Designing a nanobody against an L,D-transpeptidase-like protein

The starting design was a 117-residue nanobody (VHH) modelled against a helix and the neighbouring strands of an L,D-transpeptidase-like protein from Chitinophagaceae. The target sequence may represent one domain of that protein.

Target: MALVLTSVAISQPKVDKDEYYVVIKKSDFTLTVYNRNHVWVARYPVVFGSKDLGDKMIAGDRKTPEGTFHIVSKKVHSKWCRFLALDYPNAESYEKFNERKAHGVISPNASIGGGIGIHGTWPNEDFAVDNYQPWTEGCISTKNEYIIELYNLLPVGTKVIIEP

Starting design: QVQLQESGGGLVQPGGSLRLSCAASGSISDIFRMGWYRQAPGKQRELVAAILFNGSTIYADSVKGRFTISRDNAKNTVYLQMNSLKPEDTAVYYCTARLAGSPRDYWGQGTQVTVSS

Here is the predicted structure of the unmutated complex.
Amino acid sequence: MALVLTSVAISQPKVDKDEYYVVIKKSDFTLTVYNRNHVWVARYPVVFGSKDLGDKMIAGDRKTPEGTFHIVSKKVHSKWCRFLALDYPNAESYEKFNERKAHGVISPNASIGGGIGIHGTWPNEDFAVDNYQPWTEGCISTKNEYIIELYNLLPVGTKVIIEP
Amino acid sequence: QVQLQESGGGLVQPGGSLRLSCAASGSISDIFRMGWYRQAPGKQRELVAAILFNGSTIYADSVKGRFTISRDNAKNTVYLQMNSLKPEDTAVYYCTARLAGSPRDYWGQGTQVTVSS
């Protein structure tokens, strides 16, 4: 009995949401992309909205939130090249926010904020990243060439971990 | 260490085509990105096209629809097909490579492309 094997051209599979994850380490000013085997494949310089690298507590504090997030949408951005929106605030975010209110750490009238994402710079403003200049309102910013790479690599649903 | 060898440059009339090649050799496992930059006299070096290890491509707006980047993984070679060439495309074209897990960019010596009537 002869088995007939057909040759199938190997194509690259679509990148799924679990193929990569991102770790942003605020103290290092880096965004690192890992593959599913936890191997470092790319690392990019980033800047934030404040010289205070602590965890975001309230709307308007210009700090970048810590925790585990996911990319929920991606768009071409008219000012900042590309925008990869994160799901801040999420359940973990609200848990911390409510605990802080209950313990008097923040005003009972404070709001948690929103609109956090990963994006590029203003046109021709990549030097802000080279100079570690905080300029965002809490978002994570990298060079315009790099945000295009991230946009093309990372699908909606990609996990993004933000650490101190 | 990675060595990059460009070829395919030259003189061409407006509207013509050229195909640039860049072969990588040496310690070339796990290339994250290969691509092309160009530099015209008196101008800063600018990205033209890049291809990521997952096959995703990136193009400068000025070349979209005219240039196509592709890769032959068996030969560790990237190609830039340049169609509908304009005088503004005149520049030295540099091949670049970035390895996965490495901050180092490698650069070729460059190849001249001249678009003139």

Residues are numbered sequentially along each chain, with no antibody numbering scheme. Two glutamates on the target helix, E145 and E149, formed an acidic patch. The binder's R33 made salt bridges with both, its R98 paired with E149, and its framework Y37 hydrogen-bonded to E145. Around this polar centre, binder F32 lay against target A42 and L153, binder F53 against target Y20 and L153, binder I58 against target I148 and E149, and binder A100 against target V41. The backbone of binder T57 hydrogen-bonded to target N152.

Every structure and every gain, loss or lack of change described here is a computational estimate, not a measurement. Each variant carried one swap in the binder and was compared with the parent sequence, meaning the best design up to that point.

1. The swap was I58T, in CDR2, and predicted affinity for the target worsened greatly. Isoleucine had rested against I148 and E149 on the target helix, whereas the threonine variant could not be placed on the target with confidence. Threonine keeps the branched shape but is shorter and carries a hydroxyl, so the loss of nonpolar surface was a likely cause. I58 stayed.

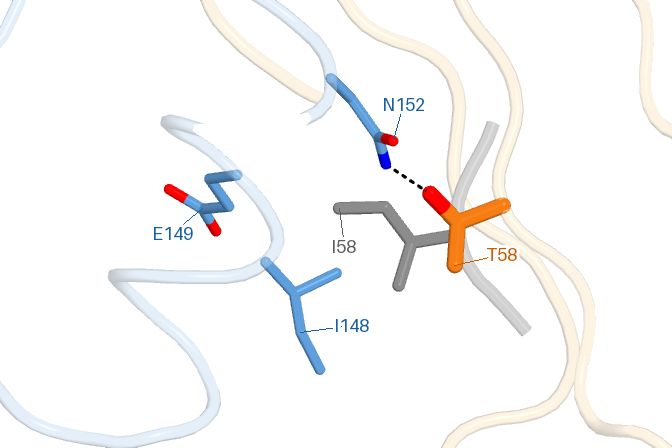
I58T is shown beside target I148, E149 and N152, with the old side chain in gray, the new one in orange and target residues in blue. These views use one predicted model apiece and draw its polar contacts as dashes; the text counts only contacts that most of the models share.

2. Variant A100I, in CDR3, had higher predicted affinity than the parent sequence. Both side chains contacted V41 on a target strand, and the larger isoleucine probably covered that hydrophobic residue more fully. Elsewhere, binder S56 gained a hydrogen bond to target N152, while the salt bridges from binder R33 to target E145 and from binder R98 to target E149 disappeared. A100I was carried forward.

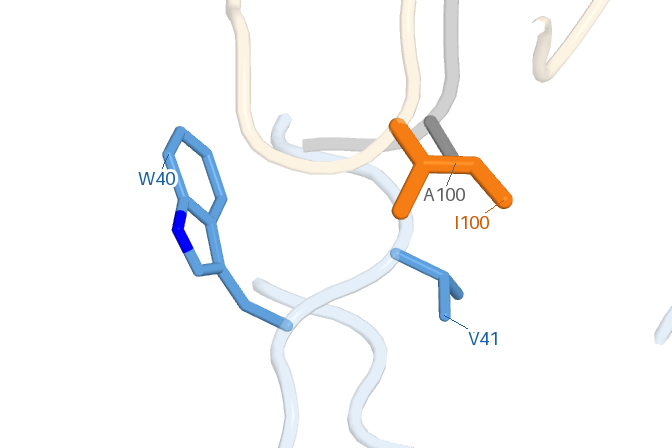
A100I is shown with target W40 and V41.

3. When R33Y was introduced in CDR1, the prediction was for much looser binding. Arginine had formed a salt bridge with target E149, and with tyrosine no reliable binding arrangement emerged. A rigid, neutral ring was presumably a poor substitute for a flexible, positive side chain facing an acidic patch. The swap was dropped.

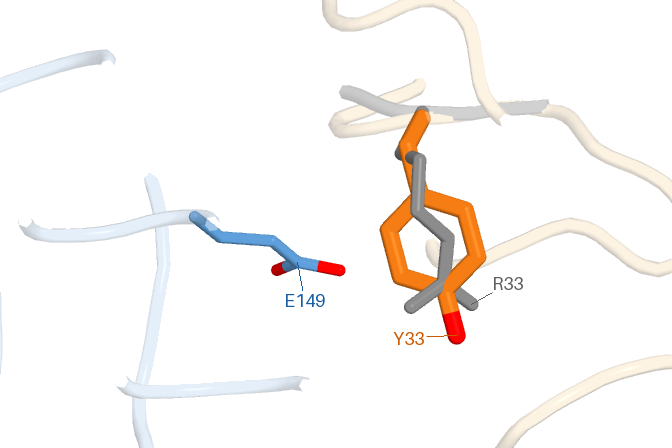
R33Y is laid onto the parent's pose, next to target E149.

4. Per the model, binding after S102R in CDR3 moved neither up nor down to any clear degree. Serine had only grazed W40 in a target loop, and arginine found no lasting partner. Salt bridges returned between binder R33 and target E145 and between binder R98 and target E149, a reminder that added contacts need not improve a design. S102 was retained.

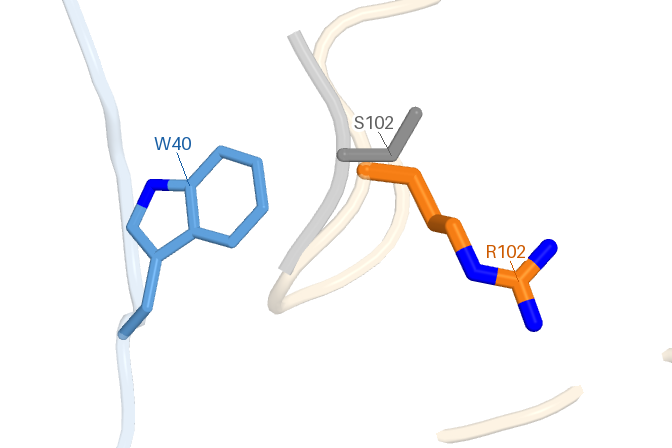
S102R is shown with target W40.

5. The binder was modified through R33K, and its predicted affinity rose. Lysine preserved the salt bridge with target E149, and binder R98 regained its own bridge to that glutamate. Set beside the tyrosine variant, this suggested that position 33 needed a positive charge, with the compact lysine tip perhaps fitting better than the broad tip of arginine. R33K joined A100I in the parent sequence.

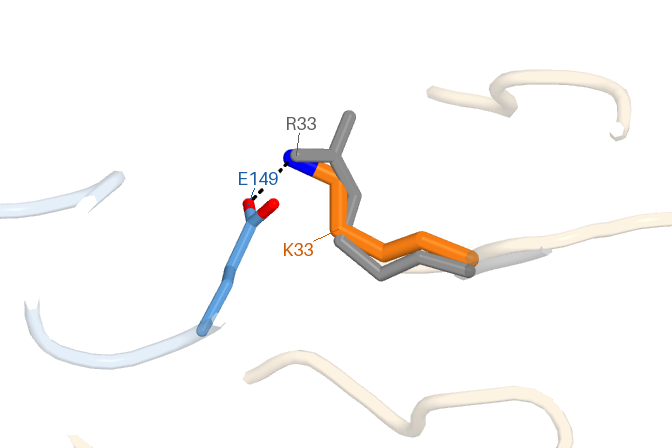
R33K is shown with target E149.

6. The swap was I100Y, and modelled affinity worsened. Tyrosine lay against target V41 just as isoleucine had, so the contacts alone did not explain the difference. Since isoleucine had also outperformed alanine, a medium-sized aliphatic group may have matched the valine better than either a methyl group or a large ring. I100 stayed.

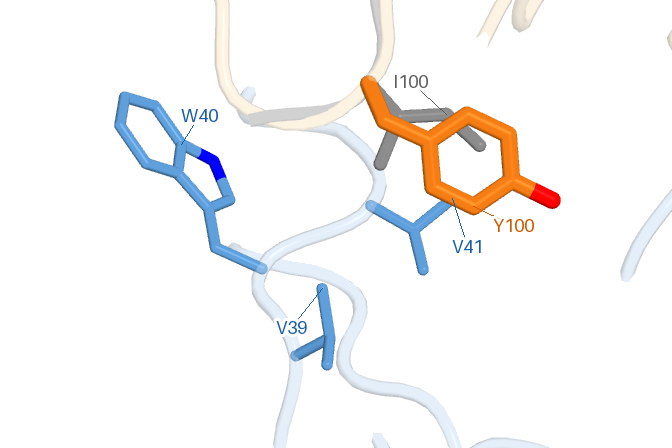
I100Y is shown with target V39, W40 and V41.

7. Variant R98M, in CDR3, had far lower predicted affinity than the parent sequence. Arginine had paired with target E149, and the methionine variant had no dependable placement. Methionine is long and flexible but neutral, which pointed to charge as the missing property. Variant 2 had improved while losing this bridge, so positive charge near the patch may have mattered more than one particular pairing. R98 was kept.

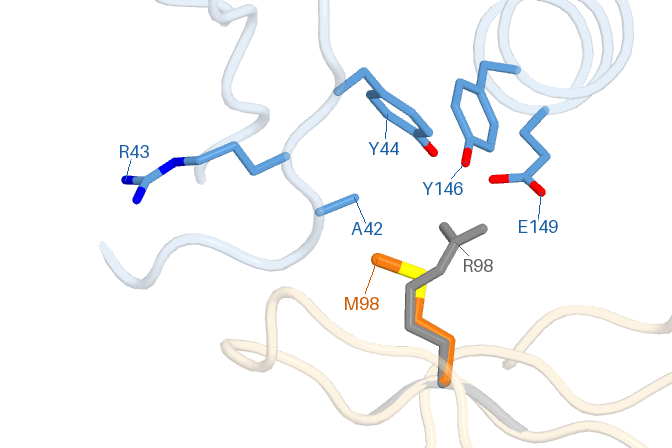
R98M is laid onto the parent's pose, among target A42, R43, Y44, Y146 and E149.

8. When N54I was introduced in CDR2, much looser binding was predicted. Asparagine had made only glancing contact with target N152 and L153, yet with isoleucine the whole complex became uncertain. Such light contacts did not account for so large a loss. One possibility is that the binder's loop needed a backbone turn that asparagine adopts readily and branched isoleucine resists. N54 remained.

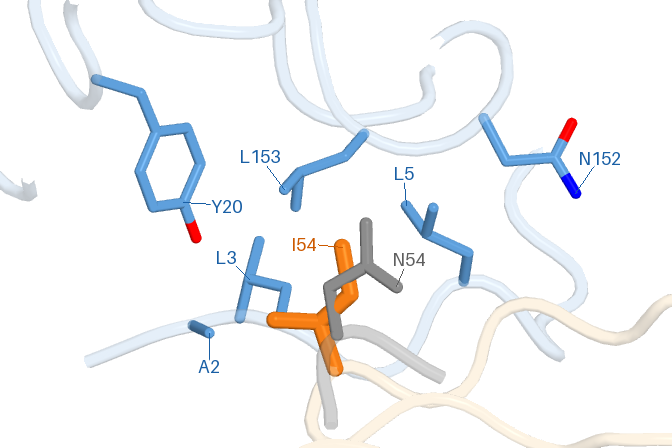
N54I is laid onto the parent's pose, with target residues including Y20, N152 and L153.

9. Per the model, binding after F32A in CDR1 moved sharply downward. The phenyl ring had spanned target A42 on a strand and target L153 on the helix, whereas alanine merely brushed target V41. Binder K33 gained packing against target E149, but this apparently could not make up for the hydrophobic space left empty. The swap was discarded.

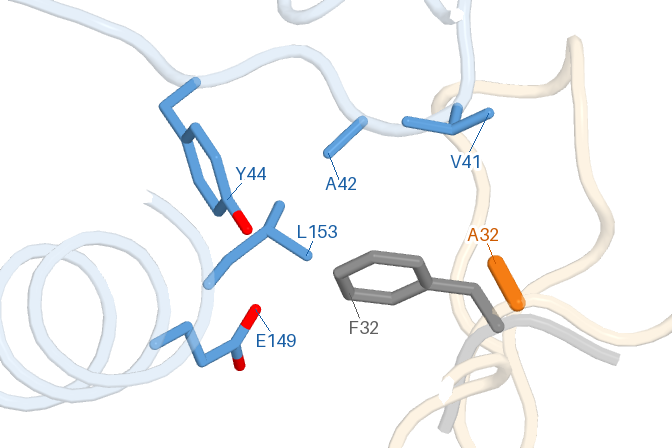
F32A is shown with target V41, A42, Y44, E149 and L153.

10. The swap was S102H, and predicted affinity was roughly maintained. The faint contact between serine and target W40 gave way to a histidine with no consistent contact. Together with the arginine variant, this suggested that the side chain at binder position 102 contributed little to the interface. The parent sequence kept its serine.

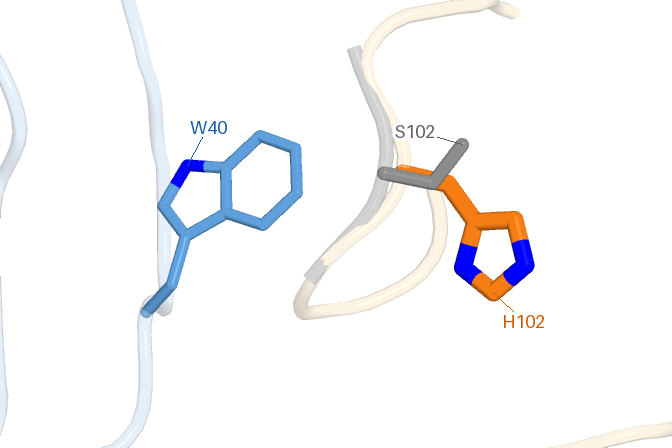
S102H is shown with target W40.

11. Variant F32L had lower computed affinity than the parent sequence. Leucine still reached target A42 but no longer reached target L153. Binder L52 also lost its packing against target E149, and binder G101 lost a backbone-to-backbone hydrogen bond with target W40. The penalty was milder than with alanine, consistent with leucine partly filling a space that suited the full ring. F32 was retained.

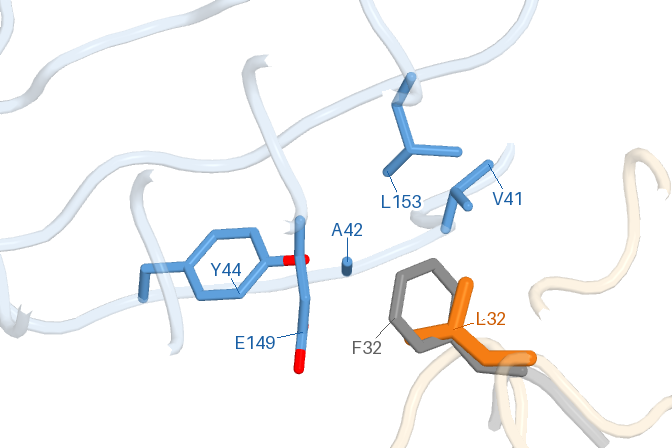
F32L is shown with target V41, A42, Y44, E149 and L153.

12. When P103I was introduced in CDR3, the prediction was for tighter binding. Proline had rested on target W40, and isoleucine kept that contact while also reaching target R43. An arginine offers a nonpolar stem as well as a charged tip, so isoleucine may have buried surface against both that stem and the tryptophan ring. P103I entered the parent sequence alongside R33K and A100I.

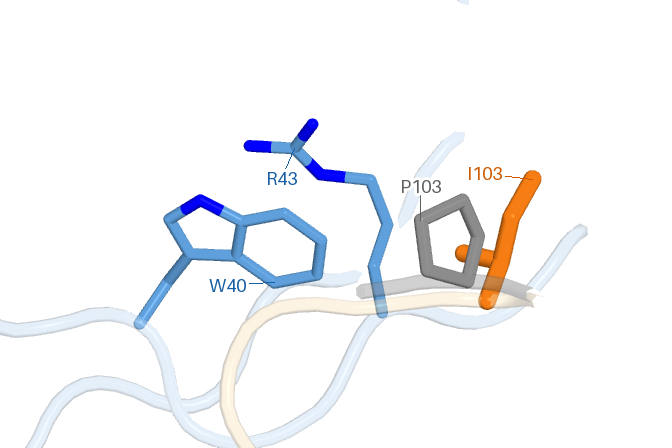
P103I is shown with target W40 and R43.

13. Per the model, binding after I58Q moved downward. Glutamine stayed against target I148 but gave up the packing on target E149, and a new salt bridge from binder K33 to target E145 did not compensate. As with threonine, a polar side chain seemed less suited than isoleucine to this face of the helix. The swap was not kept.

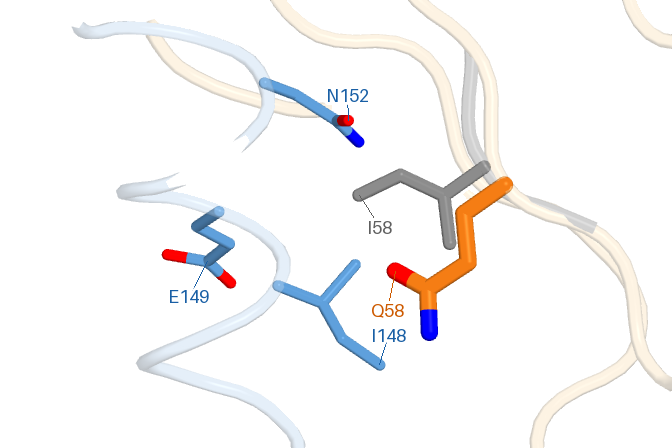
I58Q is shown with target I148, E149 and N152.

14. The binder was modified through F32K, and its predicted affinity fell steeply. With the ring removed from target A42 and L153, no trustworthy arrangement of the complex was found. Although lysine suited neighbouring binder position 33, here it would probably have pushed a charge against nonpolar side chains. Adjacent positions can face very different chemistry. F32 stayed.

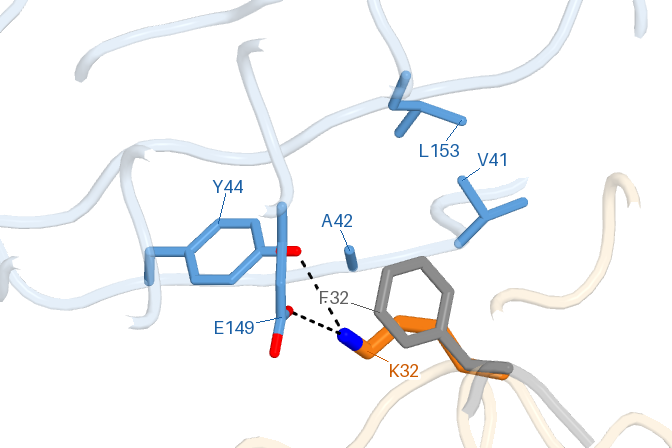
F32K is laid onto the parent's pose, among target V41, A42, Y44, E149 and L153.

15. The swap was I58L, and modelled affinity worsened. Leucine kept the contact with target I148 but leaned on target N152 in place of E149. Leucine and isoleucine have the same size and differ in where they branch, so shape appeared to matter as well as hydrophobicity. The parent sequence kept I58.

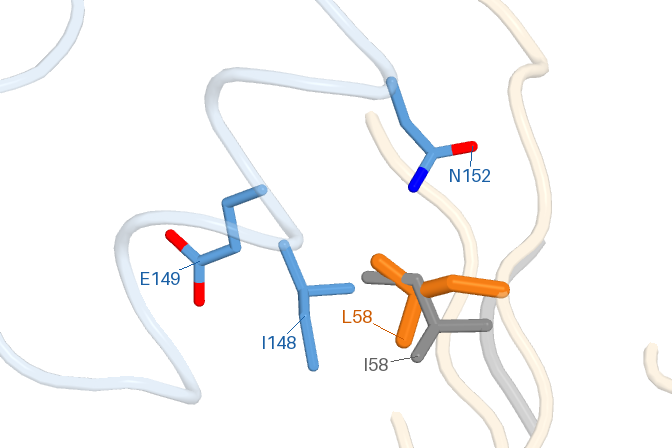
I58L is shown with target I148, E149 and N152.

16. Variant R98F had far lower predicted affinity than the parent sequence. Phenylalanine could not reproduce the salt bridge from arginine to target E149, and the binder's position became uncertain. Neither a flexible nor an aromatic hydrophobic residue had served here, which strengthened the inference that the charge was needed. R98 remained.

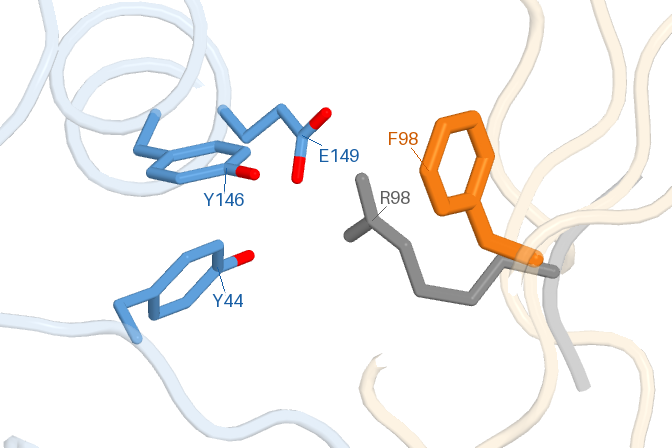
R98F is laid onto the parent's pose, near target Y44, Y146 and E149.

17. When F53I was introduced in CDR2, tighter binding was predicted. Phenylalanine had sat against target Y20 and L153, and isoleucine only skimmed them. However, binder N54 now pressed against target L153, binder S56 hydrogen-bonded to the backbone of target N152, and binder K33 added a salt bridge with target E145. The smaller side chain may have let the surrounding residues settle closer to the helix. F53I was carried forward.

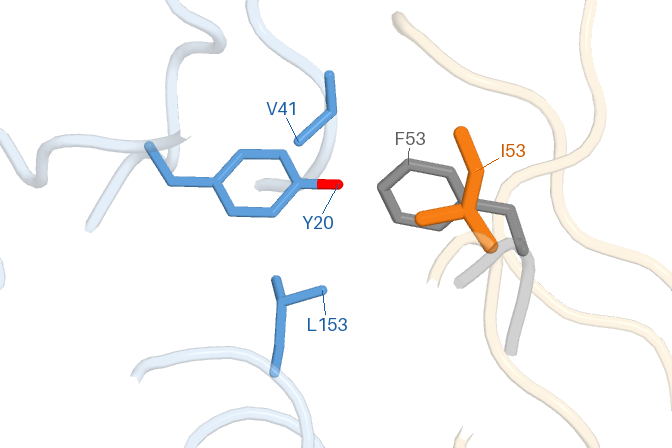
F53I is shown with target Y20, V41 and L153.

The best design overall combined R33K, F53I, A100I and P103I. It was predicted to bind far better than the starting design, and its interface was modelled with confidence.

Final design: QVQLQESGGGLVQPGGSLRLSCAASGSISDIFKMGWYRQAPGKQRELVAAILINGSTIYADSVKGRFTISRDNAKNTVYLQMNSLKPEDTAVYYCTARLIGSIRDYWGQGTQVTVSS

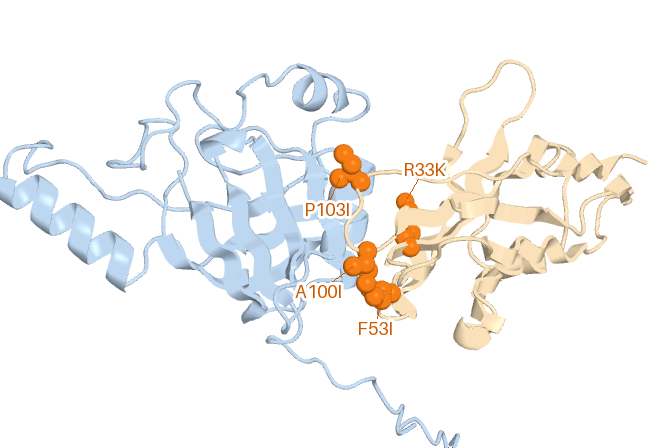
The whole final complex is shown with the target in pale blue, the binder in pale orange and the side chains changed by R33K, F53I, A100I and P103I as orange spheres.

Against this target, the predictions favored positive charge facing the acidic patch on the helix. In the final design, binder K33 paired with target E145 and E149, and binder R98 with target E149, supported by a hydrogen bond from binder Y37 to target E145. Further along the helix, binder L52 lay against target E149 and N152, while binder N54 and S56 hydrogen-bonded to the backbone of target N152. Binder G101 made a backbone hydrogen bond with target W40. Of these supporting residues only N54 was varied, so the preferences of the others remained untested.

Around the charges, the predictions favored hydrophobic side chains of particular shapes. These were phenylalanine at binder position 32 against target V41, A42 and L153, and isoleucine at binder position 58 against target I148 and E149, at 100 against target V41, and at 103 against target W40. At binder position 53, isoleucine was preferred to phenylalanine despite its lighter contact, while position 102 was indifferent to the swaps tried. The binder changes to avoid, by these predictions, were removing the charge at 33 or 98, shrinking or charging the side chain at 32, making 58 polar or altering its branching, and placing isoleucine at 54 or tyrosine at 100.